# Reading an antibody interface, swap by swap

The target, a DUF4174 domain-containing protein from Agarivorans: MKQVIAAMLLSISGVAMSYPLDSDYWAHRSVLFFAPQQDHAVEQFLADEMRYRCQIQERDLVVVVMTPQQALGKTGPVASHGVSYLRDKYKVEDNKHIAVLIGKDGHEKHRWGATTNWQEVFEIIDAMPMRKQEMLNNTSVCSA

The starting binder, an antibody Fv: VH: DVQLQESGPSLVKPSQTLSLTCSVTGDSITSESWSWIRKFPGNRLEYMGYVDLSGGTYYNPSLKSRISITRDTSKNQYYLDLNSVTTEDTATYYCANGLGDYWGQGTLVTVSA VL: DIVLTQSPATLSVTPGNSVSLSCRASQSVDFLLHWYQQKSHESPRLLIKYIDKLESGIPSRFSGSGSGTDFTLSINSVETEDFGMYFCQQRMGISSTFGGGTKLEIK

Computed backbone of the complex, before any changes:
Amino acid sequence: MKQVIAAMLLSISGVAMSYPLDSDYWAHRSVLFFAPQQDHAVEQFLADEMRYRCQIQERDLVVVVMTPQQALGKTGPVASHGVSYLRDKYKVEDNKHIAVLIGKDGHEKHRWGATTNWQEVFEIIDAMPMRKQEMLNNTSVCSA
Amino acid sequence: DVQLQESGPSLVKPSQTLSLTCSVTGDSITSESWSWIRKFPGNRLEYMGYVDLSGGTYYNPSLKSRISITRDTSKNQYYLDLNSVTTEDTATYYCANGLGDYWGQGTLVTVSA
Amino acid sequence: DIVLTQSPATLSVTPGNSVSLSCRASQSVDFLLHWYQQKSHESPRLLIKYIDKLESGIPSRFSGSGSGTDFTLSINSVETEDFGMYFCQQRMGISSTFGGGTKLEIK
């Protein structure tokens, strides 16, 4: 299985090295927020995750904060080796705040800097073909 | 209503820097991303780059060594600097918001000796 | 660079007839394809985003379809105000490109 193969290659750092190359394997979308350090922009991003948690969860969206030393977020710890891999894969420059939206297929759909426009992120996700199919099968629980 | 207006020189000499200003009214420049696009003679459009809500910049790789996009939030303006221009940079230059909902009227810049 | 090839380069039509404009990508652009109209002496105007999402204020005679590499802008019952240039745009990641355009003109 793909996750087992990736995990064996990175047994110390876990399975994050295959993430998000195999969106079927991950079964989720991702926002990877790369930051040079844990700063005010990171704190705001994490506060936004709490504020929009329902809308984030209903879209199968996982958010991860990545500094050069570690990843922080809902998917658990990622070793710095895994962070370097993802920076290379998505061509993320060091010492910048860059966020990347990744679909269930593992491909980048959008990127931005330190400030997230969550309405725009949700609009982009809701335009995805797989997301349109999901919305036909499910009723939103966030409009209560 | 959001409105964008380009301003700057209409004639620039080869090897100089082309500098343009986009003035934005009706919205705060910090609430969106803002782009520069140009149209060459013959109707070919080129996306040049954008500045995001936090001031981060993203450039067309073909221009990356020559382009700079900046902004001044106190003036609600953003700017294009294109270095080392040649006659191939003659075009109508547009400012627009990130998704392209709003465009300026465009300004023709001719690069000629 | 992702190359977008639009065809035909020029399309002549009598008002009232329907037309389809093609945009073909050199590689998949997924759903990240948008359509613009530019009339003479005007700035580009966004018509459709994400293949088929009609922008507010755009007449319902405009529609978009396609996937991956092949996309179509359709205009049902062309009106005289529709003549002008039409461009597709892809926005995969940081890289963004436009097609070469289709000129829609009166027959």
């Amino acid at each position: 299985m793909k996750q087992v193969i990736a995990a064996m290659l990175l047994s110390i750092s876990g399975v994050a090295m295959s993430y998000p190359l195999d969106s079927d394997y991950w079964a989720h979308r991702s926002v990877l927020f790369f930051a040079p350090q844990q700063d005010h922009a990171v704190e705001q991003f994490l506060a936004d995750e709490m504020r929009y948690r329902c809308q984030i969860q209903e879209r199968d969206l996982v958010v991860v904060v990545m500094t050069p030393q570690q990843a922080l977020g809902k998917t658990g710890p990622v070793a710095s080796h895994g962070v370097s891999y993802l920076r290379d894969k998505y061509k993320v420059e060091d010492n910048k705040h860059i966020a990347v939206l990744i679909g269930k297929d593992g491909h980048e759909k959008h990127r931005w800097g330190a400030t997230t426009n969550w309405q725009e992120v949700f609009e982009i996700i809701d335009a995805m073909p797989m997301r349109k199919q999901e919305m036909l099968n499910n009723t939103s629980v966030c409009s209560a | 209503d959001v409105q964008l207006q380009e301003s700057g020189p209409s004639l620039v000499k080869p090897s100089q820097t082309l500098s343009l200003t986009c003035s934005v009214t009706g919205d705060s420049i910090t609430s969106e991303s803002w782009s520069w696009i140009r149209k060459f003679p013959g109707n070919r459009l080129e996306y040049m780059g954008y500045v995001d809500l936090s001031g981060g910049t993203y450039y067309n790789p073909s221009l990356k060594s020559r382009i700079s996009i900046t902004r001044d939030t106190s003036k609600n303006q953003y700017y294009l600097d294109l270095n080392s221009v040649t006659t191939e940079d003659t075009a109508t230059y547009y400012c627009a918001n990130g998704l392209g909902d709003y465009w300026g009227q465009g300004t023709l810049v001719t690069v000629s000796a | 660079d992702i190359v977008l090839t639009q065809s035909p380069a020029t399309l002549s039509v009598t008002p009232g007839n329907s037309v389809s404009l093609s945009c073909r990508a050199s590689q998949s652009v997924d759903f990240l394809l948008h359509w613009y109209q530019q009339k003479s002496h005007e700035s580009p105007r966004l018509l459709i985003k994400y293949i088929d999402k009609l922008e507010s204020g755009i007449p319902s005679r405009f529609s978009g379809s396609g996937s991956g590499t092949d996309f179509t802008l359709s205009i049902n019952s062309v009106e005289t105000e529709d003549f002008g240039m039409y461009f597709c745009q892809q926005r995969m990641g940081i890289s963004s490109t436009f097609g070469g355009g289709t000129k829609l003109e009166i027959k």

The site spans a strand from Lys109 to Trp112, loop residues including Gly113 to Thr115, and a largely helical stretch from Glu120 to Lys132. Binder residues are marked HC (heavy chain) or LC (light chain) and numbered sequentially along each chain; unmarked residues are the target's.

Each variant is built from and compared with the reference, the best design so far. All structures and outcomes are computed, not measured, and real binding may differ.

## 1. LC D30Y and LC Y50V

LC Asp30 forms a salt bridge with Lys109 near the like-charged Asp105, and LC Tyr50 rests on Ala127. Are these swaps predicted to make a better binder?

No, a far worse one. No reliable pose emerges. Losing the bridge or the aromatic contact could explain it.

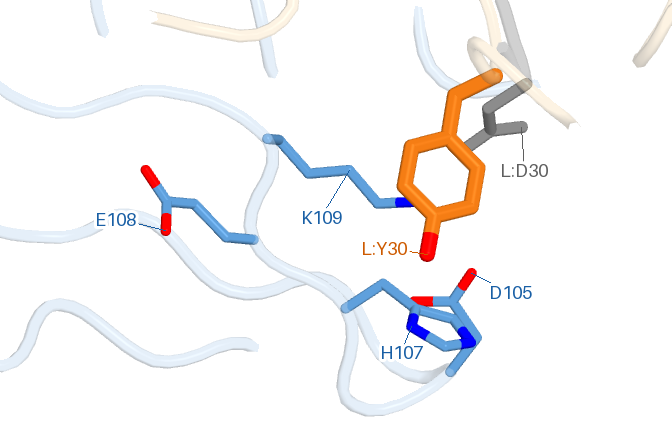
LC D30Y, old side chain gray and new orange, with target residues Asp105, His107, Glu108 and Lys109 in blue. Dashes in these pictures mark polar contacts in a single prediction; the text follows the consensus of the predictions, so the two can differ.

## 2. HC S31L

HC Ser31, in CDR-H1, has no steady target contact. Does leucine improve predicted binding?

No, it stays about the same, and the swap is dropped. Leucine only grazes Asn117, probably too peripheral to help, while LC Leu32 loses contact with Lys109.

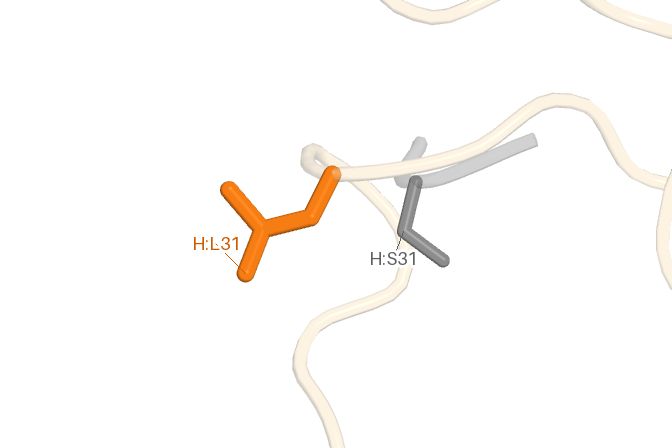
HC S31L, with no target residue near enough to draw.

## 3. HC S54G and LC F31S

HC Ser54 touches Ala114 and hydrogen-bonds to its backbone. LC Phe31 nestles against Lys109, Ile124, Ala127, Met128 and Pro129. Is this variant expected to be stickier?

No, likely less sticky. It cannot be placed with confidence. Serine probably covers that mostly nonpolar patch poorly, though glycine's missing hydroxyl may also matter.

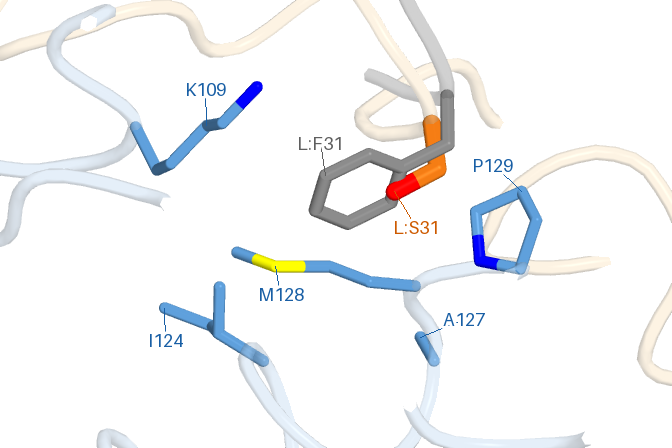
LC F31S beside Lys109, Ile124, Ala127, Met128 and Pro129.

## 4. HC L53M and LC I94D

HC Leu53 in CDR-H2 touches Thr115, and LC Ile94 in CDR-L3 touches Arg111. Do these swaps make a better predicted binder?

Yes, and this becomes the reference. Methionine reaches Asn117 as well as Thr115, while aspartate stays against Arg111. Flexible reach or complementary charge may help, although no salt bridge appears.

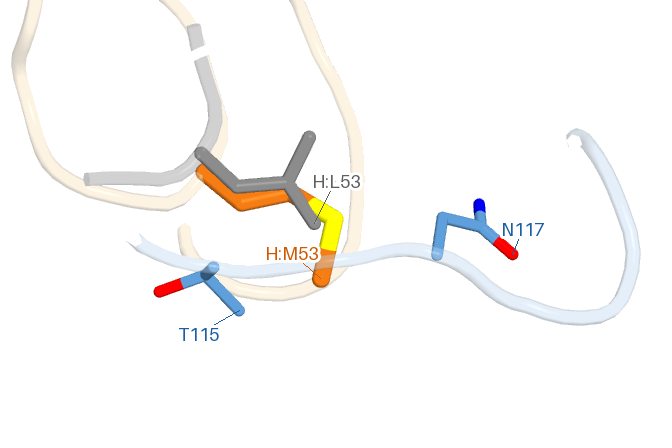
HC L53M beside Thr115 and Asn117.

## 5. HC M53Y

HC Met53 lies against Thr115 and Asn117. Does tyrosine raise modelled binding?

No, it lowers it. The pose shifts, with tyrosine touching Trp112 and Gly113 and hydrogen-bonding to Glu120. The rigid ring may not fit where methionine does.

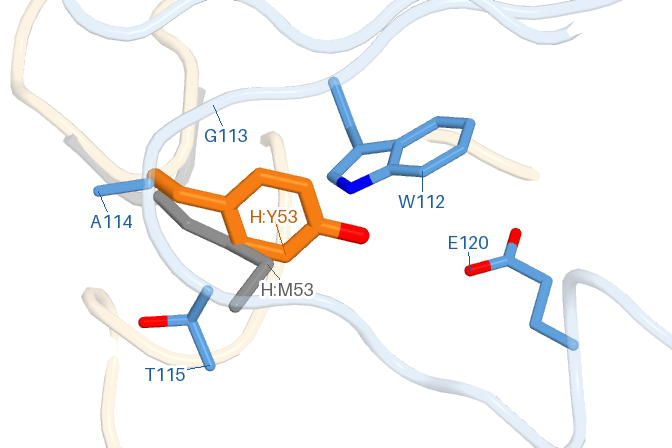
HC M53Y with Trp112, Gly113, Ala114, Thr115 and Glu120.

## 6. LC F31L

LC Phe31, in CDR-L1, covers Ile124, Ala127, Met128 and Pro129 in this reference. Is leucine expected to make the binder stickier?

No, likely far less sticky. No dependable pose is found. This lone swap suggests that the patch needs a broad, flat ring as well as hydrophobicity.

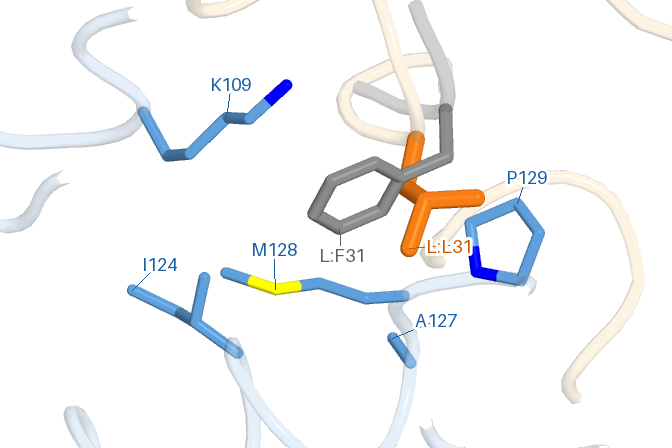
LC F31L beside Lys109, Ile124, Ala127, Met128 and Pro129.

## 7. HC G98R

HC Gly98, in CDR-H3, makes no consistent contact. Is arginine predicted to make a better binder?

Yes, and the swap joins the reference. Arginine hydrogen-bonds to the backbone of Arg111, apparently spanning a gap to the strand that glycine cannot.

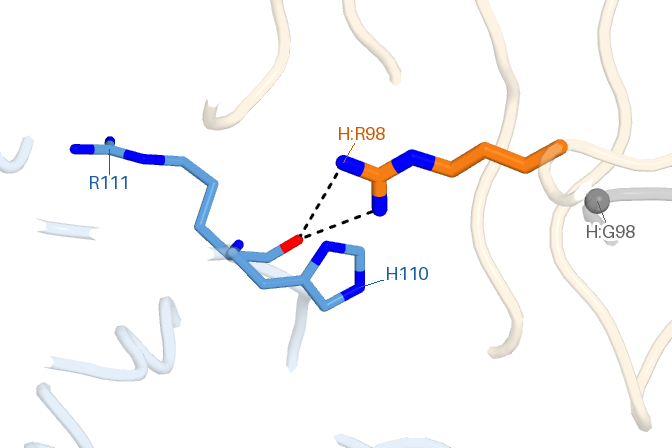
HC G98R beside His110 and Arg111.

## 8. HC R98H and LC G93R

HC Arg98 bonds to Arg111's backbone, while LC Gly93 skims Glu108 through Arg111. Do these swaps improve computed binding?

No, it falls sharply. Histidine has no steady contact, and LC Arg93 pairs with Glu108 but sits near the positive Arg111. In the shifted pose, HC Ser54 loses its bonds to Thr115 and LC Tyr50 leaves Glu123. Lost reach, crowding and repulsion are all plausible causes.

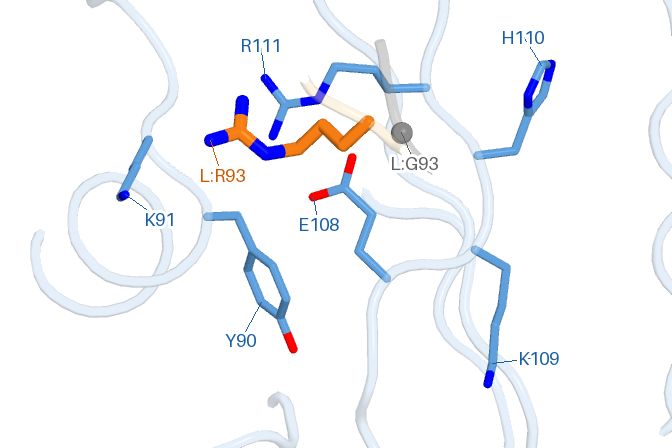
LC G93R with Tyr90, Lys91 and Glu108 through Arg111.

## 9. HC R98K and LC L32F

HC Arg98 holds Arg111's backbone, and LC Leu32 leans on Lys109. Is this variant expected to be stickier?

No, likely much less so. Lysine pairs with Glu120 and phenylalanine meets Ile124, while LC Phe31 loses Lys109 and HC Ser54 loses Thr115's backbone. The new helix contacts seem a poor trade for those on the strand.

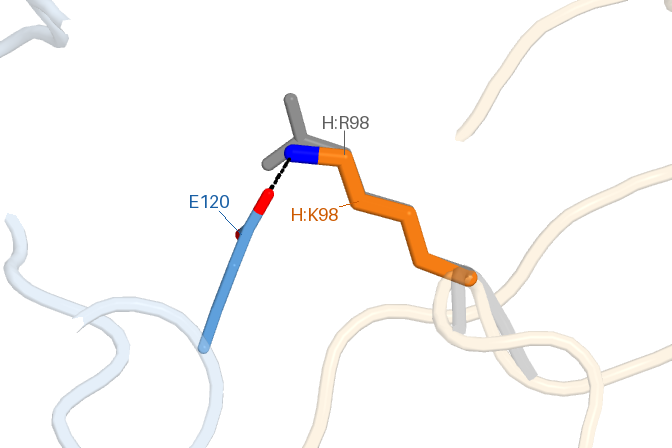
HC R98K beside Glu120.

## 10. LC F31L and LC D94Y

LC Phe31 covers Lys109 and the nonpolar patch, and LC Asp94 touches Arg111. Do these swaps make a better predicted binder?

No, a far worse one, with no trustworthy pose. LC F31L alone already does comparable harm, so tyrosine's effect is unclear.

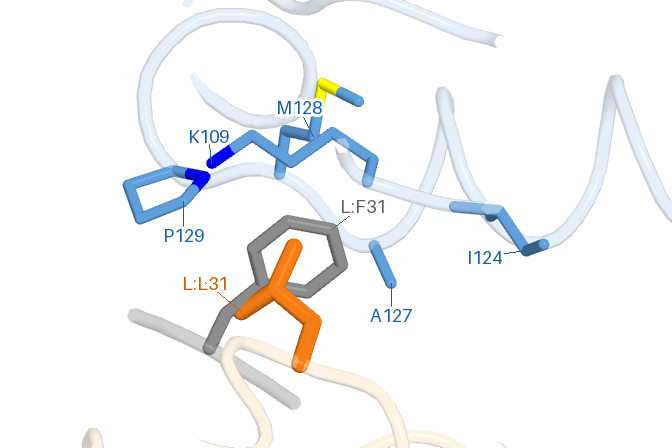
LC F31L with Lys109, Ile124, Ala127, Met128 and Pro129.

## 11. LC L32E

LC Leu32 rests against Lys109. Does glutamate strengthen modelled binding?

No, it weakens it greatly, and the pose becomes uncertain. Despite Lys109's positive tip, this spot may favor nonpolar contact with its hydrocarbon stem, where burying a charge is costly.

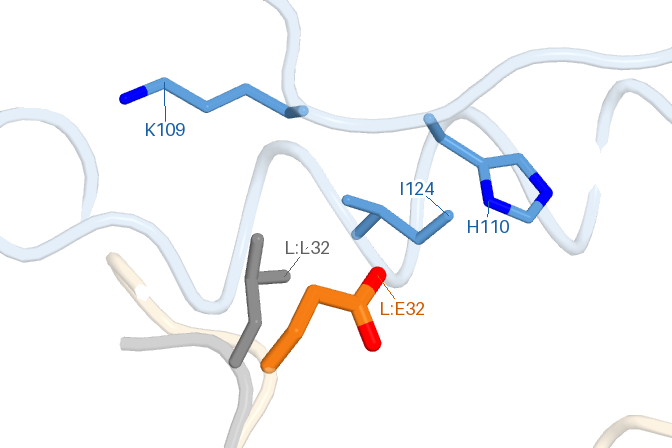
LC L32E with Lys109, His110 and Ile124.

## 12. HC E32N and LC M92L

Neither HC Glu32 in CDR-H1 nor LC Met92 in CDR-L3 steadily touches the target. Are these swaps expected to make the binder stickier?

Yes, likely stickier, and both enter the reference. Asparagine brushes Glu120, and leucine settles on Lys109. HC Arg98 gains a hydrogen bond to His110, LC Asp30 presses against Lys109, and LC Gly93 bonds to Lys109 backbone to backbone. A snugger strand fit or less repulsion from Glu120 could be responsible.

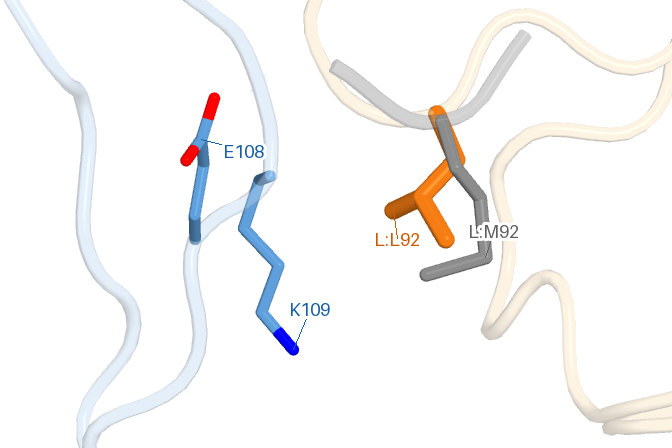
LC M92L beside Glu108 and Lys109.

## 13. HC L99Y and LC L32D

HC Leu99 in CDR-H3 touches Glu120, and LC Leu32 touches Lys109. Is this variant predicted to be a better binder?

No, a much worse one. It has no reliable placement. The acid echoes LC L32E, though tyrosine's bulk may contribute.

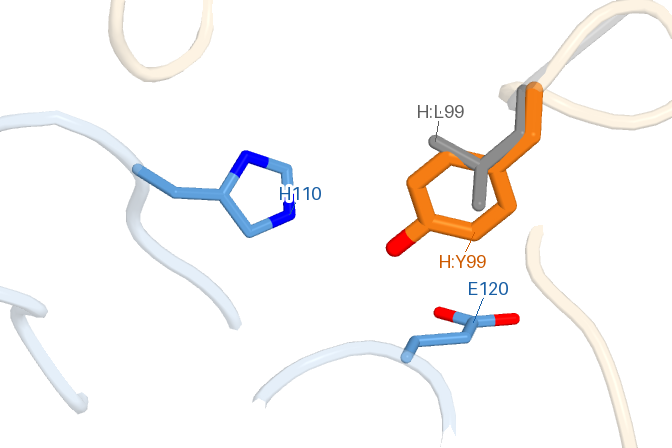
HC L99Y with His110 and Glu120.

## 14. HC M53L and LC F31A

HC Met53 now touches just Thr115, while LC Phe31 spans Lys109 and the nonpolar patch. Do these swaps raise computed binding?

No, it drops steeply. Leucine keeps the Thr115 contact, but alanine merely grazes Ala127 and Pro129, making the missing ring the likelier cause.

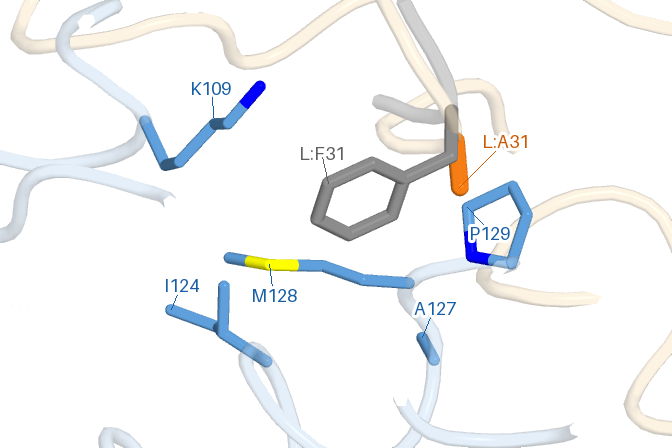
LC F31A beside Lys109, Ile124, Ala127, Met128 and Pro129.

## 15. LC F31L and LC D94T

LC Phe31 sits on Lys109 and the nonpolar patch, and LC Asp94 on Arg111. Is this pair of swaps expected to make the binder stickier?

No, likely far less sticky. Leucine retains only Ala127 and Met128, and threonine hardly reaches Arg111. The pose shifts, costing HC Arg98 its hydrogen bonds, and new packing by LC Leu32 and HC Ser54 apparently cannot compensate.

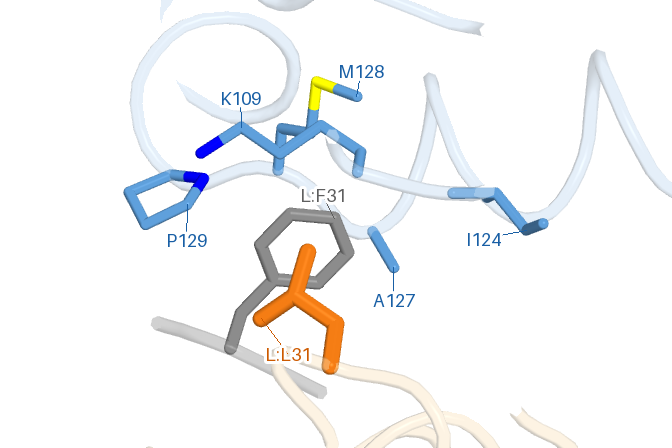
LC F31L near Lys109, Ile124, Ala127, Met128 and Pro129.

## 16. HC S54Y

HC Ser54 hydrogen-bonds to Thr115's backbone and side chain. Does tyrosine make a better predicted binder?

No, a far worse one. The ring lies against His97 and Ala114 instead, and the bonds from HC Arg98 to His110 and LC Gly93 to Lys109 vanish. Tyrosine probably holds its hydroxyl too far out to replace serine's.

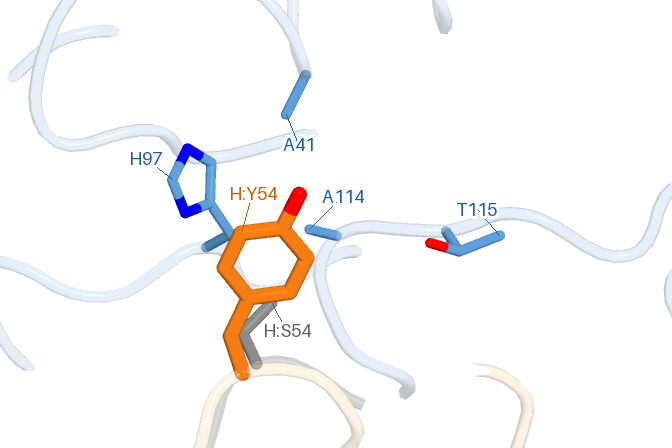
HC S54Y with Ala41, His97, Ala114 and Thr115.

## 17. HC D52S and LC L92M

HC Asp52 lightly touches Gly113, and LC Leu92 rests on Lys109. Do these swaps improve modelled binding?

No, it is far worse. Neither new residue keeps a steady contact, HC Ser54 moves from Thr115 to Ala114, and HC Arg98 loses His110. This fits a role for LC Leu92 in seating the strand, but neither swap is tested alone.

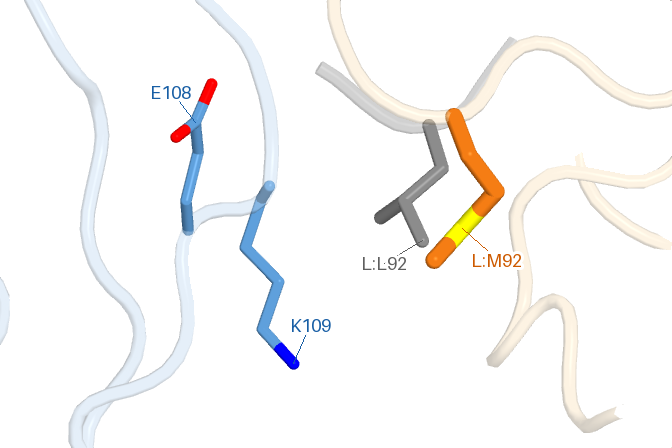
LC L92M beside Glu108 and Lys109.

## What this target wants

The best design is variant 12, carrying HC E32N, HC L53M, HC G98R, LC M92L and LC I94D. It is predicted to bind far better than the start, with a confidently modelled interface.

Its sequence: VH: DVQLQESGPSLVKPSQTLSLTCSVTGDSITSNSWSWIRKFPGNRLEYMGYVDMSGGTYYNPSLKSRISITRDTSKNQYYLDLNSVTTEDTATYYCANRLGDYWGQGTLVTVSA VL: DIVLTQSPATLSVTPGNSVSLSCRASQSVDFLLHWYQQKSHESPRLLIKYIDKLESGIPSRFSGSGSGTDFTLSINSVETEDFGMYFCQQRLGDSSTFGGGTKLEIK

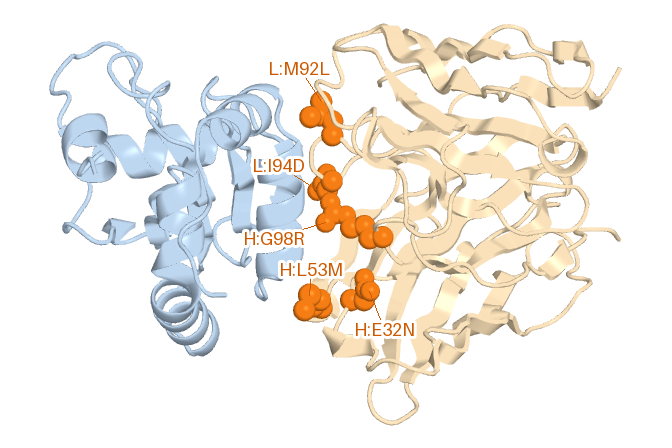
The final complex, target pale blue and binder pale orange, with side chains that differ from the start as orange spheres.

The predictions favor phenylalanine at LC 31 over the nonpolar patch, and a close fit around Lys109 from LC Leu32, LC Leu92, acidic LC Asp30 and tiny LC Gly93. They favor arginine's long reach from HC 98 to His110 and Arg111, and a small hydroxyl at HC 54 for Thr115. Flexible HC Met53 and acidic LC Asp94 are favored as a pair, as are neutral HC Asn32 and LC Leu92. Salt bridges from LC Lys49 and LC Lys53 to Glu123, and from LC Asp52 to Lys132, also line the interface but go untested.

The predictions argue against shrinking LC Phe31, putting an acid at LC 32, or placing tyrosine at HC 53 or HC 54. Variants that gain a new salt bridge while giving up established strand contacts also fare poorly.